The target here is a bacterial 4Fe-4S ferredoxin-type domain, a small protein of the kind whose cysteines typically hold iron-sulfur clusters. The site in question poses a mixed chemical problem. A greasy patch formed by L17, I19, F20, F21 and L29 sits beside charges of both signs: the lysines K2, K24 and K25, and the glutamates E16 and E48. A binder must cover the first with nonpolar side chains while answering each charge with a suitable partner, and lysine and glutamate lie close enough together that a side chain pleasing one may offend the other. The binder is an antibody Fv, a paired heavy-chain and light-chain variable domain, with residues numbered sequentially along each chain. All structures and binding outcomes described here were computed, and none was measured in a laboratory.

Target sequence: MKGKIEIDQDLCKGCELCIFFCPKKLITLSDKLNAAGYPPSAFSGNGECTGCATCALVCPEVAIEVYRG

Starting antibody: VH: QVQLLESGGKLVKPGGSLRLSCAASGFTLSKYFMIWIRQAPGKGLEWISYILSRSGYTIYADSLMGRFTISRDNAKNSLYLQMNSLRTEDTAVYYCARDDEYSSDSDYWFRLFLHWGQGTLVTVSS VL: DIVMTQSPLSLPVTPGEPASISCRSSQSLVDSDGDTFLEWYLQKPGQSPQLLIYLASNRFSGVPDRFSGSGSGTDFTLKISRVEAEDAGVYYCMQTLQMPLTFGGGTKVEIK

The two are predicted to dock like this:
Amino acid sequence: MKGKIEIDQDLCKGCELCIFFCPKKLITLSDKLNAAGYPPSAFSGNGECTGCATCALVCPEVAIEVYRG
Amino acid sequence: QVQLLESGGKLVKPGGSLRLSCAASGFTLSKYFMIWIRQAPGKGLEWISYILSRSGYTIYADSLMGRFTISRDNAKNSLYLQMNSLRTEDTAVYYCARDDEYSSDSDYWFRLFLHWGQGTLVTVSS
Amino acid sequence: DIVMTQSPLSLPVTPGEPASISCRSSQSLVDSDGDTFLEWYLQKPGQSPQLLIYLASNRFSGVPDRFSGSGSGTDFTLKISRVEAEDAGVYYCMQTLQMPLTFGGGTKVEIK
């Protein structure tokens, strides 16, 4: 596995910046709302992630951790 | 049929303000990332701003220095560009366009602009 | 920012003859997977831009096969094998690799 991210489902406010900036289109908005009423983003993780960390850099809630193998 | 129609372009003096509108039909505007692009006379195209789909989060070109605000009214299915502190360099045809990458029905994973309005001319002159 | 430079600025062409338009980027448009994030748009007189080519070389649906895109890295070419009157207009390249989105200055194709 080249790269992986984990998105804090409680911190995410669904701003879509990580979706906008992911070059591999690996992130979507969830259909469900978190406790704060936001649709958090979700990571597909199908092995195409490179661990570039752009999603974490743009996240205003600092909700994303990036792992690289 | 997907259509975009810009309006509100006119002659304004430097330092003035103007709001442009973009009426969308044939699709739900809030399901797509939407963009403003301008074209100054004799120049190429320049990206101005994005508004993201469900969140309505906004992104701007640094060159605008906070003078422009993109917004939308989902009930009217309309996109807006509020332009303040206008300068002669802002003279251009302004286009709205739909980003077809972010769509539940799209196979695209890269940005492309298949639907543009006809443009509206803003002239900033003394 | 990635600067996009087009040549020529104006290209008069006799109907039935080939045309070639050049676009150069200030840095590579190839991502880590080898995909090239360059598009070509045509703006016909009085119309808004329309997509011709995506990912440097793929024709968009409905675009005639006389249009072809080529190149990688920083140097790109749009070719029209036999120019028709309806091909008149301004051709733009655009990079979508990174924000801000940037366009070439355009190449005006005129039918003589």

The first mutant combined heavy-chain E101D, in CDR-H3, with light-chain D33Y, in CDR-L1. It was predicted to bind about as well as the starting design, which remained the incumbent. Heavy-chain E101 had used its backbone to hydrogen-bond the target's K25; D101 made a salt bridge to that lysine instead. Light-chain D33 had paired with the target's K24, whereas Y33 lay against K24, E48 and T50 and hydrogen-bonded the backbone of E48. The lost and gained interactions may roughly have cancelled.

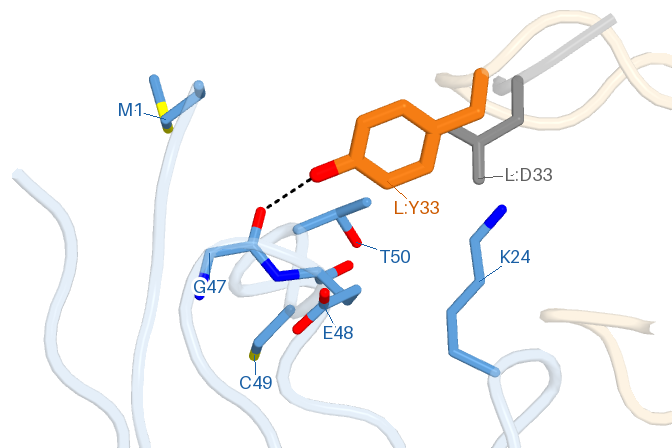
Light-chain D33Y near the target's K24, E48 and T50, with the old side chain in gray, the new one in orange and the target's residues in blue. Here and below, any dashes link polar atoms that lie close in one sampled model; the text counts only contacts that most of the models share.

The next mutant paired heavy-chain S53R, in CDR-H2, with light-chain M99L, in CDR-L3. It was predicted to weaken binding, so the incumbent stayed. S53 had bonded the target's E16 through both its backbone and its side chain. R53 kept the backbone bond and added a salt bridge to E16, while L99 still touched the target's F20 and F21, as M99 had. These contacts do not explain the decline; arginine's much greater size is one possible cause.

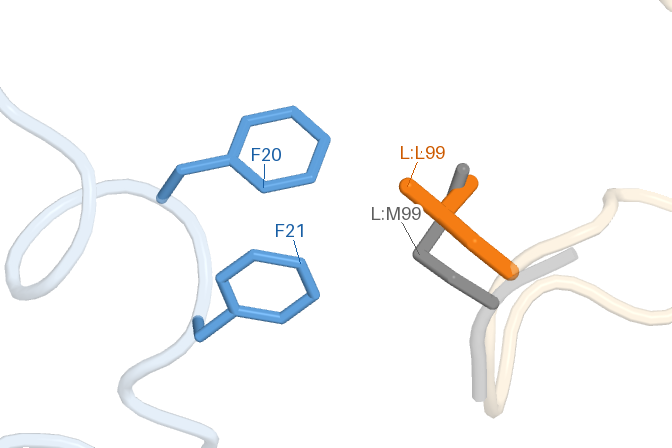
Light-chain M99L beside the target's F20 and F21.

Two neighboring CDR-H2 positions changed in the heavy-chain mutant Y57F/I59L. Predicted binding was essentially unchanged, and the incumbent was kept. Y57 had rested against the target's C15 and L17, and F57 kept only L17. I59 had covered L17 and F20, and L59 kept only F20. Trading one nonpolar side chain for another at 59 probably preserved enough of the greasy contact.

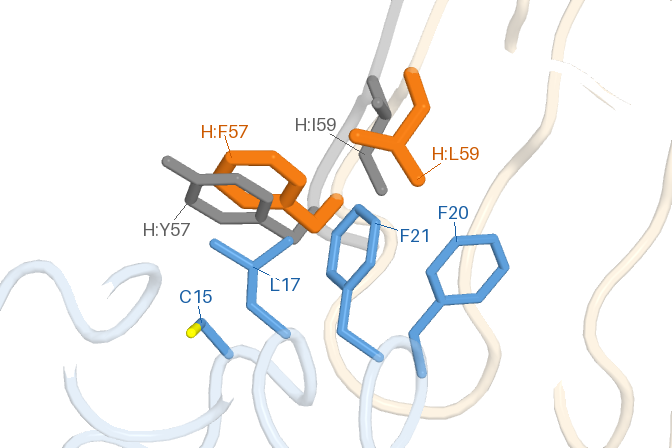
Heavy-chain Y57F and I59L near the target's C15, L17 and F20.

The heavy-chain mutant Y57F/I59Y repeated the first of those swaps but put an aromatic at 59. This version was predicted to weaken binding, and the incumbent stood. F57 again touched only the target's L17, while Y59 left L17 for F20 and F21. Elsewhere, light-chain D33 gained a salt bridge to the target's K2, and heavy-chain R111 lost its side-chain contact with F20. Because Y57F was common to both mutants, the difference between them points to residue 59, where tyrosine may be too large or too polar.

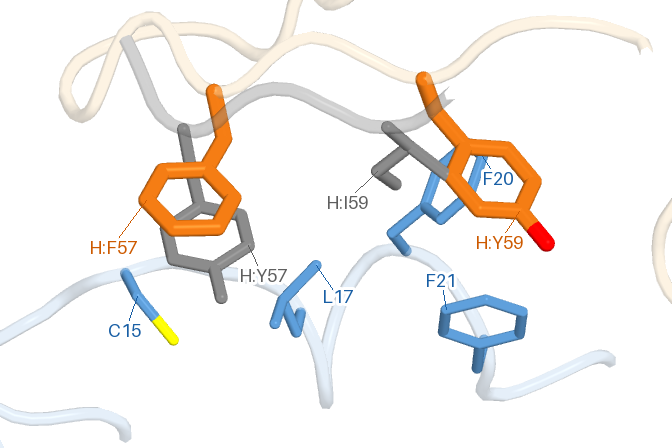
Heavy-chain Y57F and I59Y near the target's L17, F20 and F21.

Two large aromatics were cut back in the heavy-chain mutant Y57V/W109A, one in CDR-H2 and one in CDR-H3. It was predicted to strengthen binding and became the new incumbent. V57 kept Y57's contact with the target's C15 but not the one with L17. W109 had lain against K25; A109 still touched it and added a backbone-to-backbone hydrogen bond with K24. Around them, heavy-chain F33 reached I19 and D99 formed a salt bridge with K25, although Y102 lost I19, R111 lost its packing against F20, and D107 came near the like-charged E48. Smaller side chains may have let the loops settle closer, but the two swaps were not tested apart.

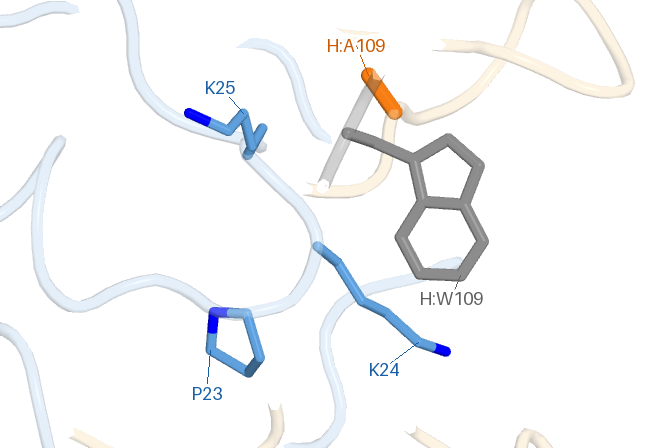
Heavy-chain W109A beside the target's K24 and K25.

On that background, a single heavy-chain swap, D99E in CDR-H3, lengthened an acidic side chain. The mutant was predicted to strengthen binding again, and E99 was carried forward. Both residues made a salt bridge with the target's K25, so the contacts alone do not show where the gain came from. Glutamate carries the same charge on a longer side chain, which may suit the distance better.

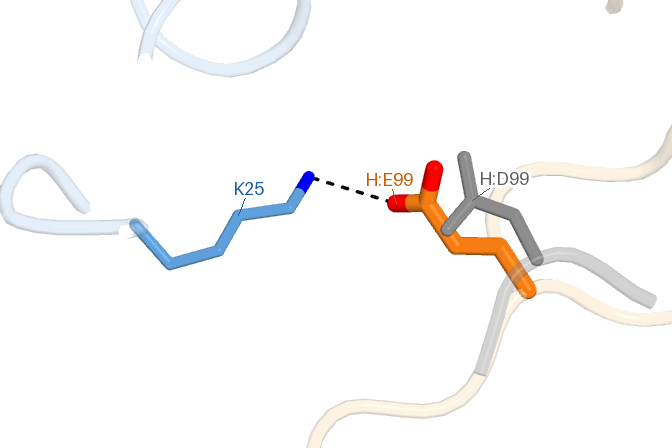
Heavy-chain D99E facing the target's K25.

The following mutant joined heavy-chain Y108K, in CDR-H3, to light-chain F37L, in CDR-L1. It was predicted to weaken binding severely, leaving the incumbent in place. Y108 had lain against the target's K24 and E48. K108 still touched both and made a salt bridge with E48, but it also set a positive charge near K24. Light-chain F37 had covered P23 and K24, while L37 kept only a slight contact with P23. Repulsion from K24 and the loss of an aromatic surface could both have contributed, and the pair cannot be separated.

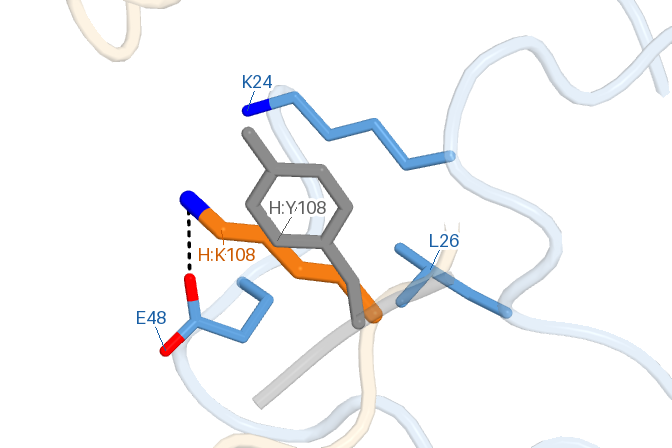
Heavy-chain Y108K near the target's K24 and E48.

Heavy-chain L52H then tested the middle of CDR-H2 alone. The mutant was predicted to weaken binding drastically, and the incumbent held. L52 had covered the target's E16, L17 and F20. With H52, the modelling did not settle on a trustworthy placement of the antibody, so no new contacts can be read. The likely reason is that histidine, more polar than leucine, is a poor substitute against L17 and F20.

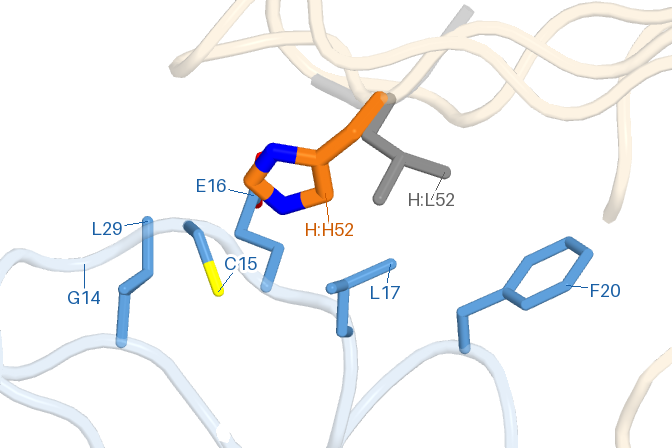
Heavy-chain L52H, laid onto the earlier design's pose, near the target's E16, L17 and F20.

Two acidic residues were replaced together in the next mutant, heavy-chain D107S and light-chain D33F. The pair was predicted to strengthen binding and became the incumbent. D107 had touched the target's E48 despite their matching negative charges; S107 still touched it and gained a backbone-to-backbone hydrogen bond. Light-chain D33 had paired with K24 but also sat near E48. F33 gave up that salt bridge to lie against K2, E48, C49 and T50. Relief of repulsion around E48 is a reasonable explanation, though the share of each swap is unknown.

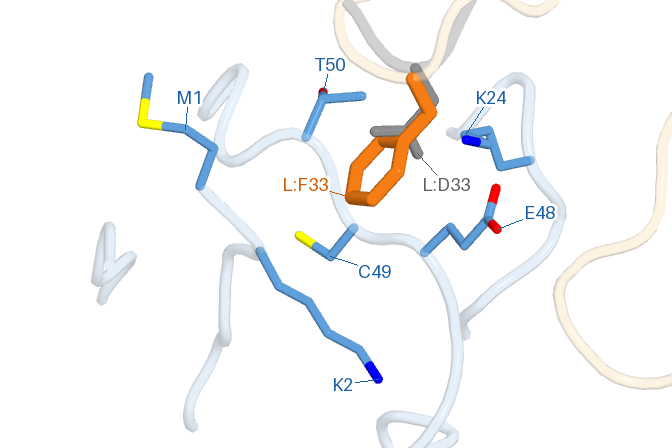
Light-chain D33F near the target's K2, E48, C49 and T50.

Heavy-chain S107Y revisited one of those positions by itself. This mutant was predicted to weaken binding, so S107 was retained. The serine's backbone bond to the target's E48 disappeared, and Y107 made only marginal contact with N46 and E48. Tyrosine's bulk probably kept this part of CDR-H3 from sitting as close.

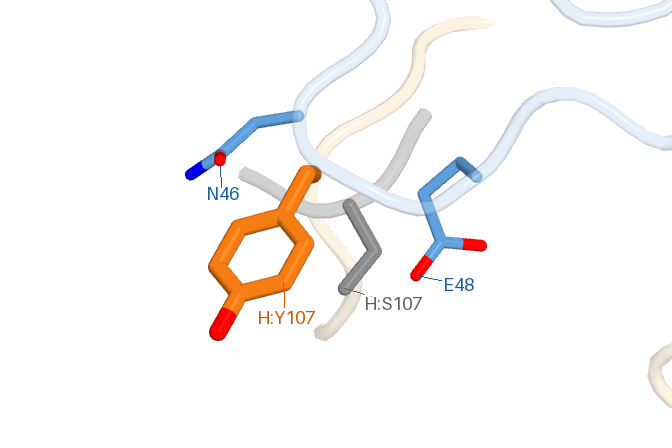
Heavy-chain S107Y near the target's N46 and E48.

The heavy-chain mutant S53N/R111D altered CDR-H2 and CDR-H3 at once. It was predicted to weaken binding severely, and the incumbent was unchanged. N53 kept the backbone bond to the target's E16 but lost the side-chain one. R111 had used its side chain to bond the backbone of F20 while lying against K25, a residue of like charge. D111 exchanged this for a salt bridge with K25. Losing two side-chain hydrogen bonds may have cost more than the new charge pair returned, but the swaps were not separated.

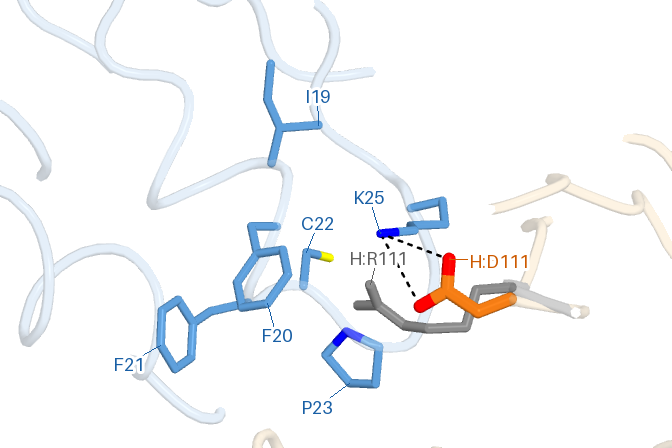
Heavy-chain R111D near the target's F20 and K25.

Heavy-chain R111Y examined that CDR-H3 position alone. It too was predicted to weaken binding severely, and R111 stayed. Y111 still bonded the backbone of the target's F20, added a bond to that of C22, and touched P23 and K25. Nearby, however, S107 lost both its backbone bond and its contact with E48, and E101 lost K25, while V57 gained L17 and F110 gained K24 and K25. Tyrosine's different shape may have shifted the loop, so keeping the F20 bond was not sufficient.

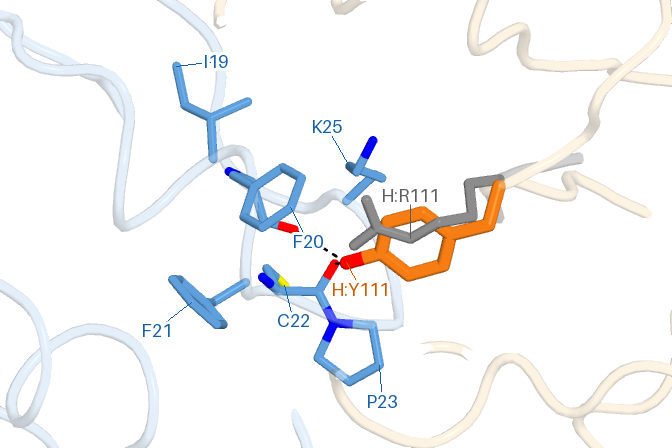
Heavy-chain R111Y near the target's F20, C22, P23 and K25.

Next came heavy-chain G56K, in CDR-H2, with light-chain D31W, in CDR-L1. This mutant was predicted to weaken binding severely, and the incumbent remained. Position 56 touched the target's E16 only lightly before and after. D31 had formed a salt bridge with K24 and rested on T50; W31 spread over P23, K24, T50 and C52 without that charge pairing. Heavy-chain F33 also lost E16 and I19, and I59 lost L17, while V57, Y108 and F110 gained contacts with L17, K25 and P23 respectively. Loss of the negative charge facing K24 is a plausible cause, though G56K may have contributed.

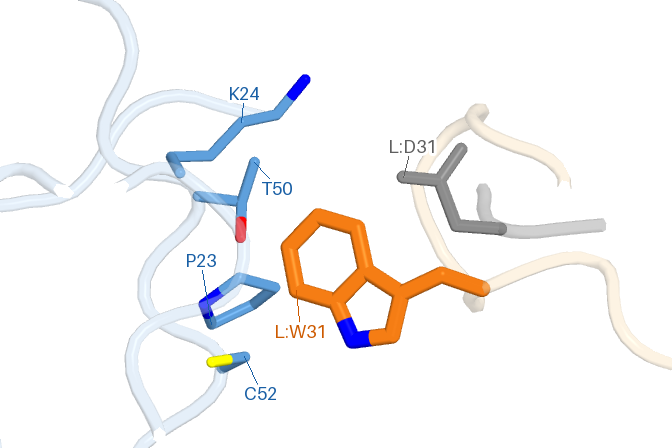
Light-chain D31W near the target's P23, K24, T50 and C52, with the old binder laid onto the new pose.

Both positions beside E48 then received positive charges, in heavy-chain S107K and light-chain F33R. The mutant was predicted to weaken binding severely and was not carried forward. K107 held no steady contact with the target, losing the serine's backbone bond to E48. R33 formed a salt bridge with E48 and touched K24 and T50, but gave up K2 and C49. Its positive charge also lay near K24, and that repulsion may have offset the attraction to E48.

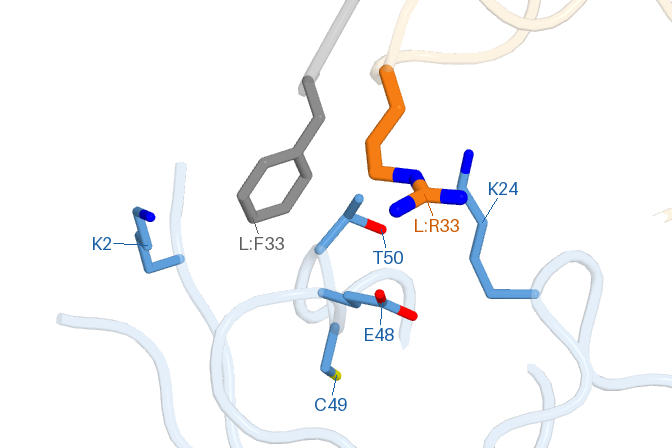
Light-chain F33R near the target's K24, E48 and T50.

Finally, the heavy-chain mutant V57Y/A109Y restored bulk at the two positions trimmed earlier. It was predicted to weaken binding, leaving the incumbent as it was. Y57 regained the target's L17 alongside C15, and Y109 kept A109's backbone bond to K24 and contact with K25. Heavy-chain E101 even gained a salt bridge with K25, but S107 lost its backbone bond to E48. The added bulk may have disturbed the loop, although the two swaps were again made together.

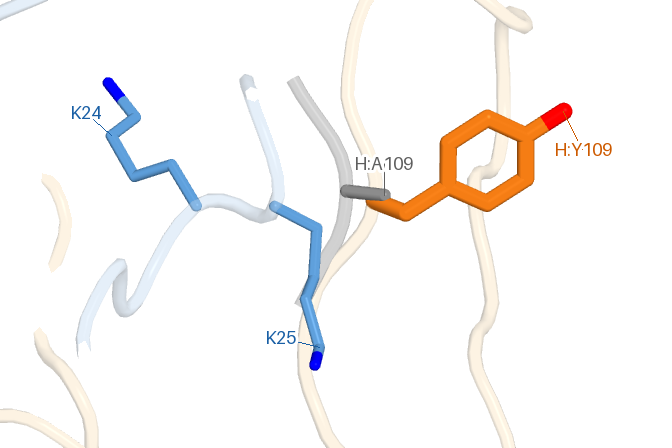
Heavy-chain A109Y beside the target's K24 and K25.

The best design was therefore the one carrying heavy-chain Y57V, D99E, D107S and W109A with light-chain D33F. It was predicted to bind far more strongly than the starting antibody, with a confidently modelled interface.

Final antibody: VH: QVQLLESGGKLVKPGGSLRLSCAASGFTLSKYFMIWIRQAPGKGLEWISYILSRSGVTIYADSLMGRFTISRDNAKNSLYLQMNSLRTEDTAVYYCAREDEYSSDSSYAFRLFLHWGQGTLVTVSS VL: DIVMTQSPLSLPVTPGEPASISCRSSQSLVDSFGDTFLEWYLQKPGQSPQLLIYLASNRFSGVPDRFSGSGSGTDFTLKISRVEAEDAGVYYCMQTLQMPLTFGGGTKVEIK

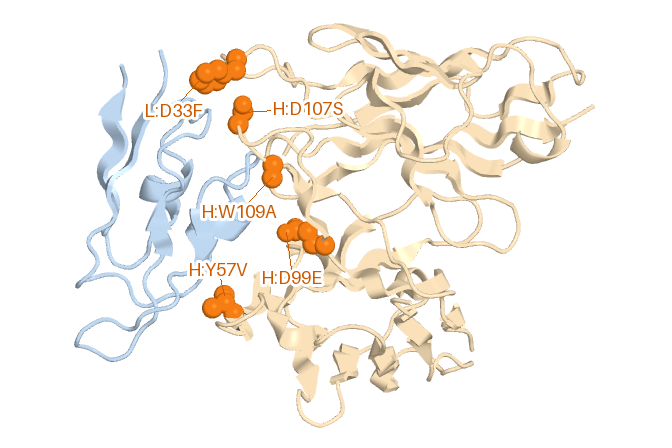
The whole final complex, with the target in pale blue, the binder in pale orange and the side chains that differ from the start as orange spheres.

For this target, the predictions favor a nonpolar core from CDR-H2. Heavy-chain L52 should stay greasy over L17 and F20, and position 59 suits isoleucine or leucine better than tyrosine. Small side chains at 57 and 109 looked favorable, but only as a pair. S53 bonds E16 in the final model, and both replacements fared worse, always alongside another swap.

In CDR-H3, the clearest preferences are glutamate at 99, facing K25, and arginine at 111, bonding the backbone of F20. Position 107 favors serine over tyrosine, consistent with a need for a small residue that lets the backbone meet E48. On the light chain, D31 appears useful opposite K24, and phenylalanine at 33 suits the surface around E48, C49 and T50, though both readings come from paired swaps. Aromatics at heavy-chain 108 and light-chain 37 also seem worth keeping, with the same caution.

What to avoid is polarity in the greasy core, bulk where CDR-H3 runs close to the target, and positive charge near K24, even when it can also reach E48. A new salt bridge is not enough by itself: several mutants gained one and were still predicted to bind less well.